# Mutating a minibinder against a Mesorhizobium DUF982 protein

The target was a DUF982 domain-containing protein from Mesorhizobium, or possibly one domain of it.

Target sequence: MNATTFSSPVFVKDGNCIVREIVSIDGAIDFLEQWPESRRDLIHETALKACYDAHDGYRPVSVVRKAFISFAKRACILEDPTSVVPWIAPSKSGSGTVGV

Starting binder: SKKLEELPPEVQRRALAYARAFLRELVEKQGMPIGSSVTRTYTREADGRRATLTVTVTRYVENGSILYEFSATLVEQ

A model of the two together, with the target as the first chain:
Amino acid sequence: MNATTFSSPVFVKDGNCIVREIVSIDGAIDFLEQWPESRRDLIHETALKACYDAHDGYRPVSVVRKAFISFAKRACILEDPTSVVPWIAPSKSGSGTVGV
Amino acid sequence: SKKLEELPPEVQRRALAYARAFLRELVEKQGMPIGSSVTRTYTREADGRRATLTVTVTRYVENGSILYEFSATLVEQ
């Protein structure tokens, strides 16, 4: 069932060198429920309630996605795909499967 | 060359910013297979000195979640 899938992924920082892809209400719930209790605030509570309401059919998935983004922004963990670092210009593009 | 964790904090922050920008391009323009790595190189020259930053993004799955891990190396000449 795709009824609980976000219209597009939300990317959040999960450590200095790791980014997590959140694609659904279930993924958002998992992330919000593991969030440290000492850092939970009204924005966290609002996002979690929106997830539960949508899971029960009382709230559109699009509203949940927005609430989760608001939480991620407040927590300073949102990877914003529209934020571009203007001083970076790639001189060459490489590809392939390479470790280290 | 120096690996990401060996760099000064300011340089680490900049390297990670480059890696995140690269990730956004990868996600928007093409998919990555699970377990694959993609590498991009950035070169800067000033006053006859050259610095090359190589960033690598690795896509993997952990407990049903998709994760992207960044690494980088810096070479100065």

All structures and mutation effects were computed predictions, not measurements.

## Trial 1

The starting binder, the first reference, received lysine in place of Arg40, glutamine in place of Ser65 and tryptophan in place of Phe70. Arg40 had no steady target contact, Ser65 hydrogen-bonded to target Arg20, and Phe70 lay against target Cys17 and Val19, pairing backbones with Cys17.

The modelled interaction became far weaker, and the mutations were dropped. No reliable pose emerged, so crowding by tryptophan was only a guess.

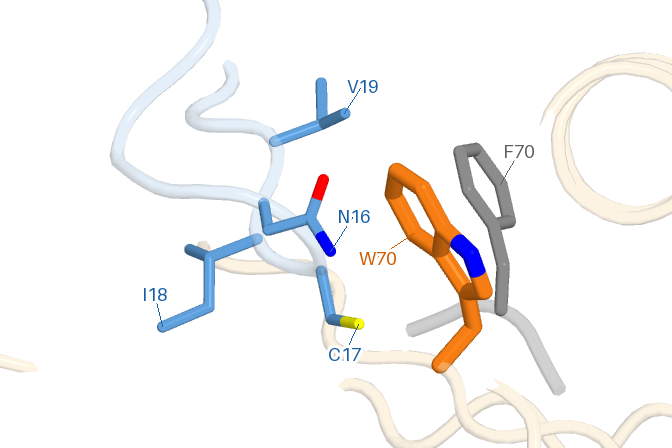
Tryptophan in place of Phe70 near target Cys17 and Val19, with the old side chain gray, the new one orange and target residues blue. The close-ups each come from a single predicted structure, whose polar contacts are dashed; a bond that most other predictions lack is treated as absent in the text.

## Trial 2

The binder's helix took tyrosine in place of Arg24, which touched target Pro81, and isoleucine in place of Val27, which touched target Phe11.

The pair was predicted to be harmless, and the reference stood. Tyr24 hydrogen-bonded to target Glu79 and met Pro81 and Val84, while Ile27 kept Phe11. Packing lost elsewhere as the binder shifted may have offset these gains.

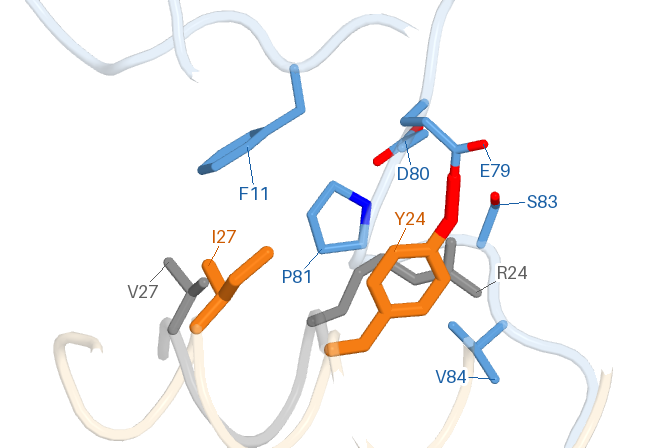
Tyrosine in place of Arg24 and isoleucine in place of Val27, near target Phe11, Glu79 and Pro81.

## Trial 3

This trial put glutamate in place of loop residue Gln30 and, on the strands, tyrosine in place of Ala51 and threonine in place of Ser71. None of the originals consistently touched the target.

The modelled interaction weakened, so none was kept. The replacements made no steady contacts either, yet the binder moved and lost some packing against target Phe11, Cys17 and Val19, suggesting an indirect effect.

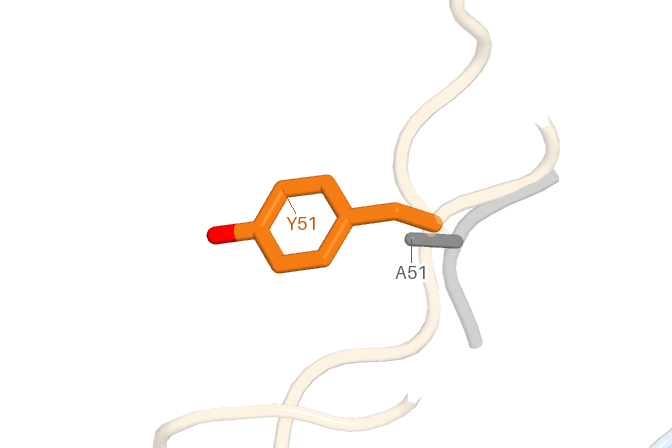
Tyrosine in place of Ala51, with the old binder overlaid on the new pose and no target residue close enough to draw.

## Trial 4

The binder's strands received glutamate in place of Val38, glutamate in place of Leu67 and leucine in place of Phe70. Val38 lacked a steady partner, Leu67 rested on target Ile18 and Arg20, and Phe70 on target Cys17 and Val19.

Predicted strength was essentially unchanged, and the reference remained. Glu38 made no lasting contact, and Glu67 preserved the packing despite nearing the like-charged target Asp14. Leu70 lost Val19 but retained the backbone bond to Cys17, which perhaps helped make it tolerable.

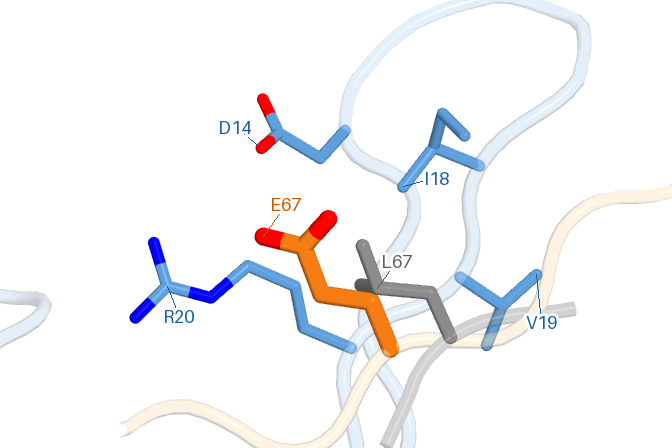
Glutamate in place of Leu67, near target Asp14, Ile18 and Arg20.

## Trial 5

The mutations were methionine in place of Val11, a helix residue without steady target contact, and phenylalanine in place of Leu67, which lay against target Ile18 and Arg20.

The modelled interaction grew stronger, and this became the reference. Met11 reached target Val100, and Phe67 kept leucine's partners. Binder Tyr18 and Tyr42 gained target Val98, although Ser65 lost its hydrogen bond. Either mutation could have helped by burying more nonpolar surface.

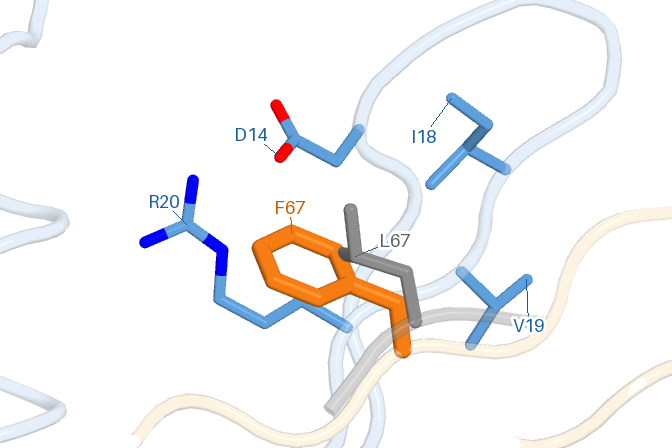
Phenylalanine in place of Leu67, near target Ile18 and Arg20.

## Trial 6

Next came isoleucine in place of Tyr18 and tryptophan in place of Arg40. From the helix, Tyr18 touched target Val98 and hydrogen-bonded to the Thr97 backbone; strand residue Arg40 now touched target Pro90.

Predicted to be very harmful, the pair was discarded. Ile18 met target Ile88, Trp40 found no steady partner, and binder Tyr42 left Val98. Isoleucine's inability to form a side-chain hydrogen bond may have contributed.

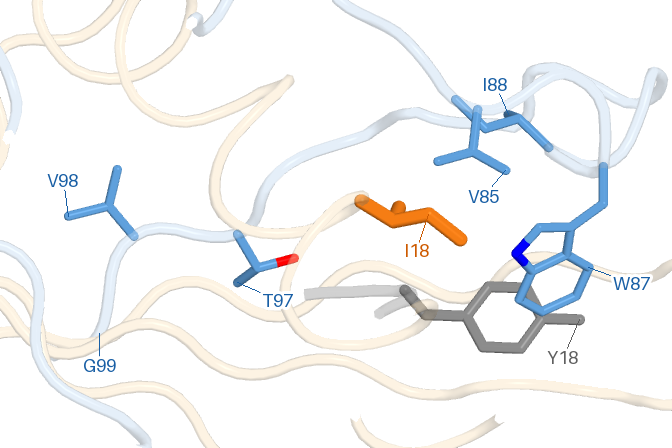
Isoleucine in place of Tyr18, near target Ile88, Thr97 and Val98.

## Trial 7

The helix took arginine in place of Tyr18, the partner of target Thr97 and Val98, and isoleucine in place of Arg24, which touched target Pro81.

A weaker modelled interaction left the reference unchanged. Arg18 settled against target Pro86 and Trp87, and Ile24 against target Glu79, Asp80 and Pro81. Placing a nonpolar group beside two acids may have been costly, as may losing the Val98 contacts.

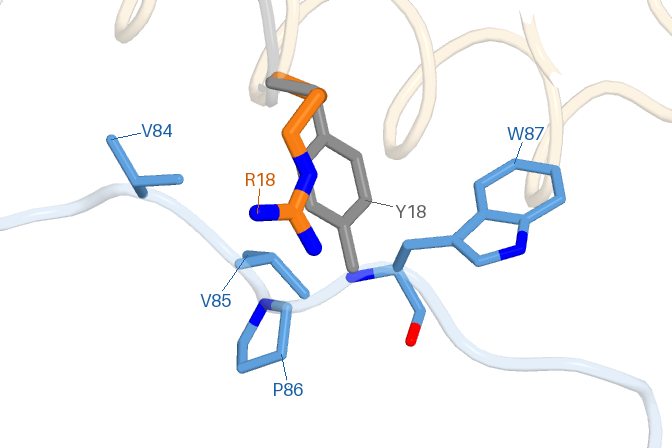
Arginine in place of Tyr18, near target Pro86 and Trp87, with the old binder overlaid on the new pose.

## Trial 8

This variant carried glutamate in place of Leu4, threonine in place of Arg20 and isoleucine in place of Val27. Loop residue Leu4 grazed target Cys17, binder Arg20 formed a salt bridge with target Glu79, and Val27 touched target Phe11.

The modelled interaction weakened sharply, and the variant was dropped. Glu4 had no steady contact, Ile27 kept Phe11, and Thr20 hydrogen-bonded to Glu79. Trading a charge pair for a short, neutral side chain was a plausible cause.

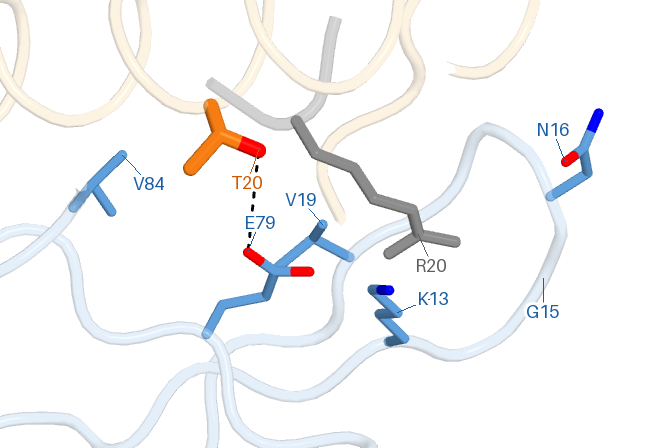
Threonine in place of binder Arg20, near target Lys13 and Glu79.

## Trial 9

The strands received tryptophan in place of Leu53, tryptophan in place of Tyr60 and threonine in place of Tyr68. Leu53 touched target Val98, and Tyr60 brushed target Ile18. Tyr68 lay against target Phe11 and Glu21, hydrogen-bonding to Glu21 and pairing backbones with Val19.

The set was predicted to be severely harmful and was rejected. The binder could not be placed reliably, so the lost tyrosine ring and the bulky tryptophans remained only suspects.

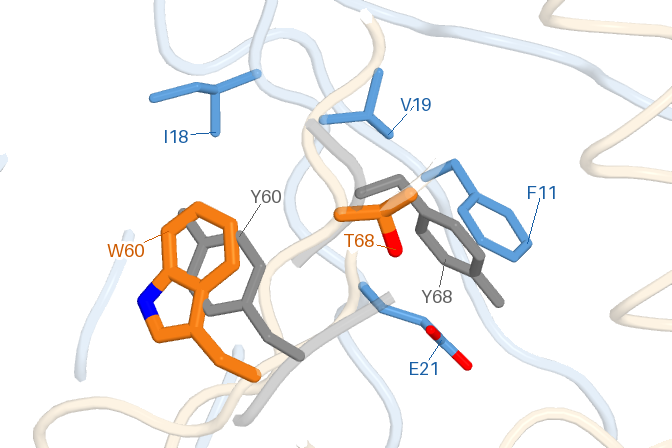
Threonine in place of Tyr68 and tryptophan in place of Tyr60, near target Phe11, Ile18 and Glu21.

## Trial 10

This trial put arginine in place of Met11, which touched target Val100, and leucine in place of Tyr42, a strand residue touching target Val98.

The modelled interaction got weaker, and neither was retained. Arg11 lost Val100, and although Leu42 held Val98, binder Tyr18 no longer did. Reduced nonpolar packing probably outweighed a new contact between binder Arg44 and target Gly99.

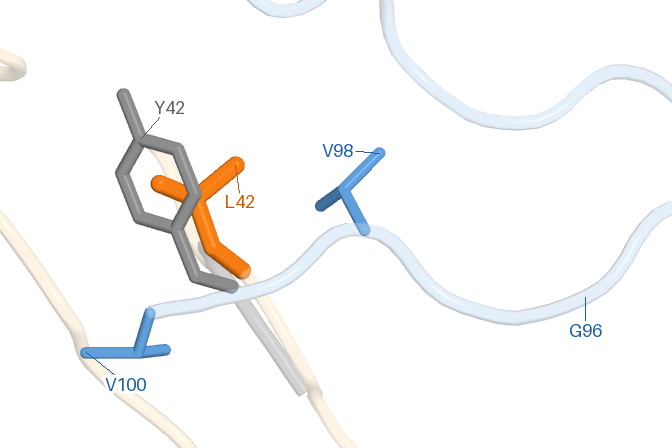
Leucine in place of Tyr42, near target Gly96, Val98 and Val100.

## Trial 11

The binder took leucine in place of Arg14, a helix residue touching target Gly99, and valine in place of Thr73, a strand residue with no steady partner.

The pair was predicted to be helpful and entered the reference. Neither new residue consistently touched the target, and binder Tyr18 and Tyr42 left Val98 as the pose moved. The contacts did not explain the gain.

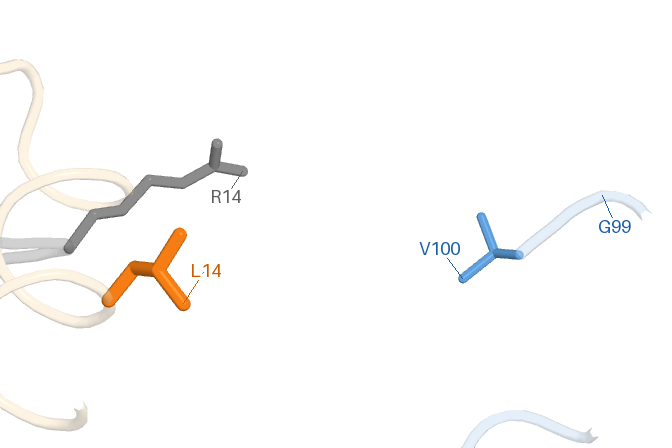
Leucine in place of Arg14, near target Gly99 and Val100.

## Trial 12

The mutations were glutamate in place of Ala17, methionine in place of Leu23 and leucine in place of Glu69. On the helix, Ala17 lacked steady contact and Leu23 touched target Val19; strand residue Glu69 touched target Ile18.

The modelled interaction strengthened, making this the reference. Glu17 had no steady partner, Met23 spanned target Phe11 and Val19, and Leu69 met target Cys17. Binder Tyr18 gained a hydrogen bond to the target's Trp87 backbone. Flexible methionine may have fitted the hydrophobic patch better, though its effect was not isolated.

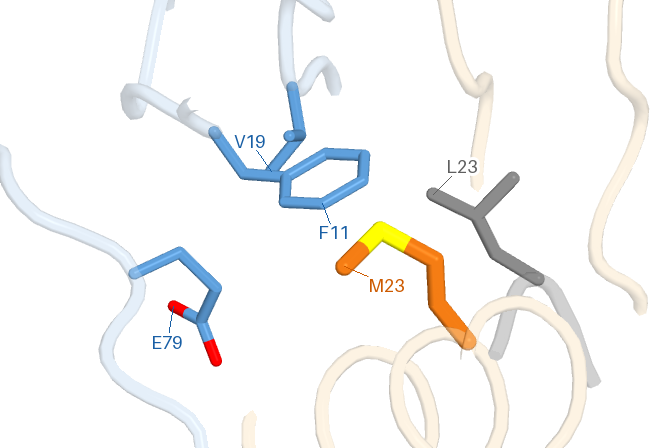
Methionine in place of Leu23, near target Phe11 and Val19.

## Trial 13

This variant had leucine in place of Met23, isoleucine in place of Tyr68 and glutamate in place of Val75. Met23 and Tyr68 both covered target Phe11 and Val19, Tyr68 also engaged target Glu21, and Val75 had no lasting contact.

The combination was predicted to be harmful and was set aside. Leu23 and Glu75 lacked steady partners, while Ile68 kept only Phe11 and the backbone bond to Val19. Thinner hydrophobic coverage and the lost Glu21 hydrogen bond were likely reasons.

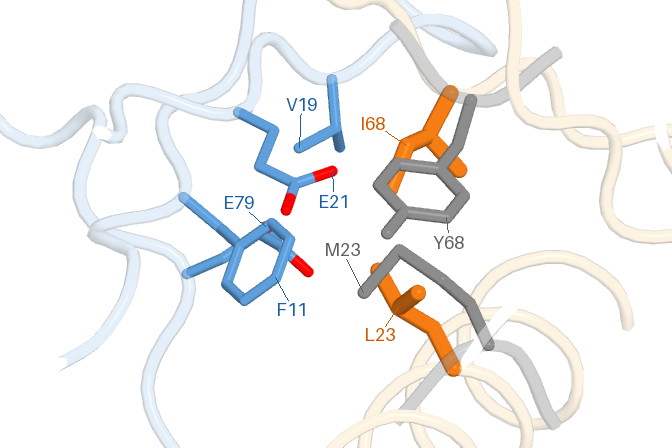
Isoleucine in place of Tyr68 and leucine in place of Met23, near target Phe11, Val19 and Glu21.

## Trial 14

The helix received methionine in place of Leu16, arginine in place of Tyr18 and lysine in place of Arg20. Leu16 touched target Asn16 and Cys17, and Tyr18 engaged target Trp87. Binder Arg20 lay along target Lys13 and Val19 and formed a salt bridge with Glu79.

The modelled interaction became much weaker, so the reference stayed. Met16 kept only Cys17, and Arg18 exchanged Trp87 for a hydrogen bond to the target's Val85 backbone. Lys20 retained the salt bridge but lost Lys13 and Val19, suggesting that preserving charge could not offset the lost packing.

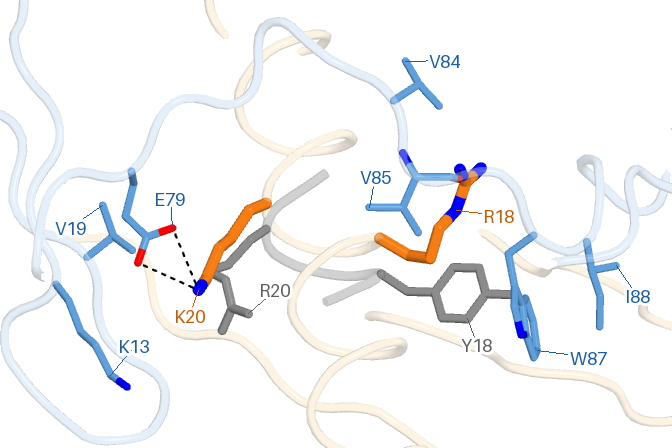
Arginine in place of Tyr18 and lysine in place of binder Arg20, near target Glu79, Val85 and Trp87.

## Trial 15

Leucine in place of Met23 was combined with isoleucine in place of Val27. Both originals touched target Phe11, and Met23 also reached target Val19.

The prediction was a weaker interaction, and both were discarded. Ile27 kept Phe11, Leu23 held only Val19, and binder Tyr18 lost its packing against target Trp87. Since Ile27 had appeared in the harmless pair of trial 2, losing methionine seemed the likelier cause.

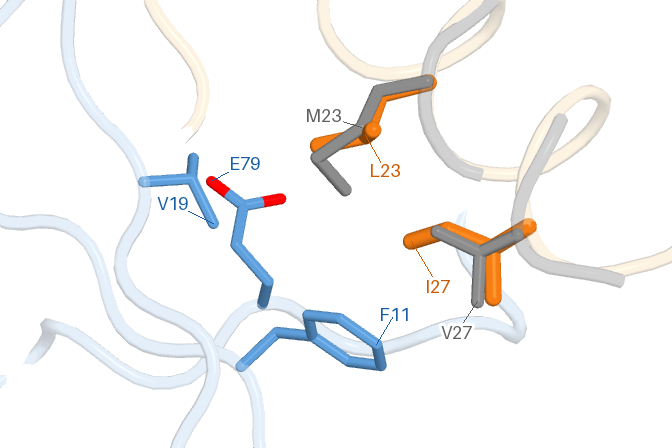
Leucine in place of Met23 and isoleucine in place of Val27, near target Phe11 and Val19.

## Trial 16

The binder took methionine in place of Tyr18, which packed against and hydrogen-bonded to target Trp87, and arginine in place of Tyr42, which rested on target Ile88 and Pro90.

The pair was predicted to be highly harmful and was not kept. Met18 only skimmed Trp87, and Arg42 had no steady contact. Removing both rings probably loosened the hold on this largely nonpolar stretch.

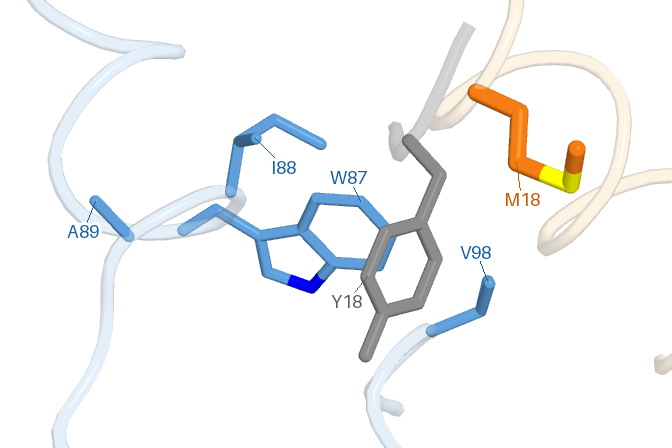
Methionine in place of Tyr18, near target Trp87 and Ile88.

## What the predictions favored

The best design came from trial 12, with a far stronger modelled interaction than the starting binder. It carried Met11 and Phe67 from trial 5, Leu14 and Val73 from trial 11, and the added Glu17, Met23 and Leu69.

Final binder: SKKLEELPPEMQRLALEYARAFMRELVEKQGMPIGSSVTRTYTREADGRRATLTVTVTRYVENGSIFYLFSAVLVEQ

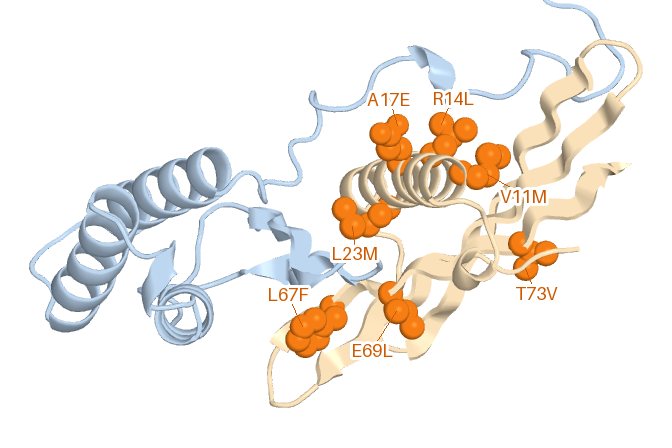
The final complex, with the target pale blue, the binder pale orange and side chains that differ from the start as orange spheres.

The predictions favored a binder strand pairing backbones with target Glu21, Val19 and Cys17 through positions 66, 68 and 70, with hydrophobic side chains between them. Target Phe11 and Val19 suited nonpolar cover from binder Met23, Val27, Phe70 and Tyr68, which also hydrogen-bonded to Glu21. Target Glu79 paired with positive charges from binder Arg20 and Arg24. Target Trp87, Ile88 and Pro90 suited the rings of binder Tyr18 and Tyr42, with Leu14 also reaching Trp87 in the final model.

The predictions disfavored every variant that replaced binder Tyr18, Arg20, Met23, Tyr42 or Tyr68, or added tryptophan to the strands. Because mutations always came in groups, these preferences for individual positions remained inferences.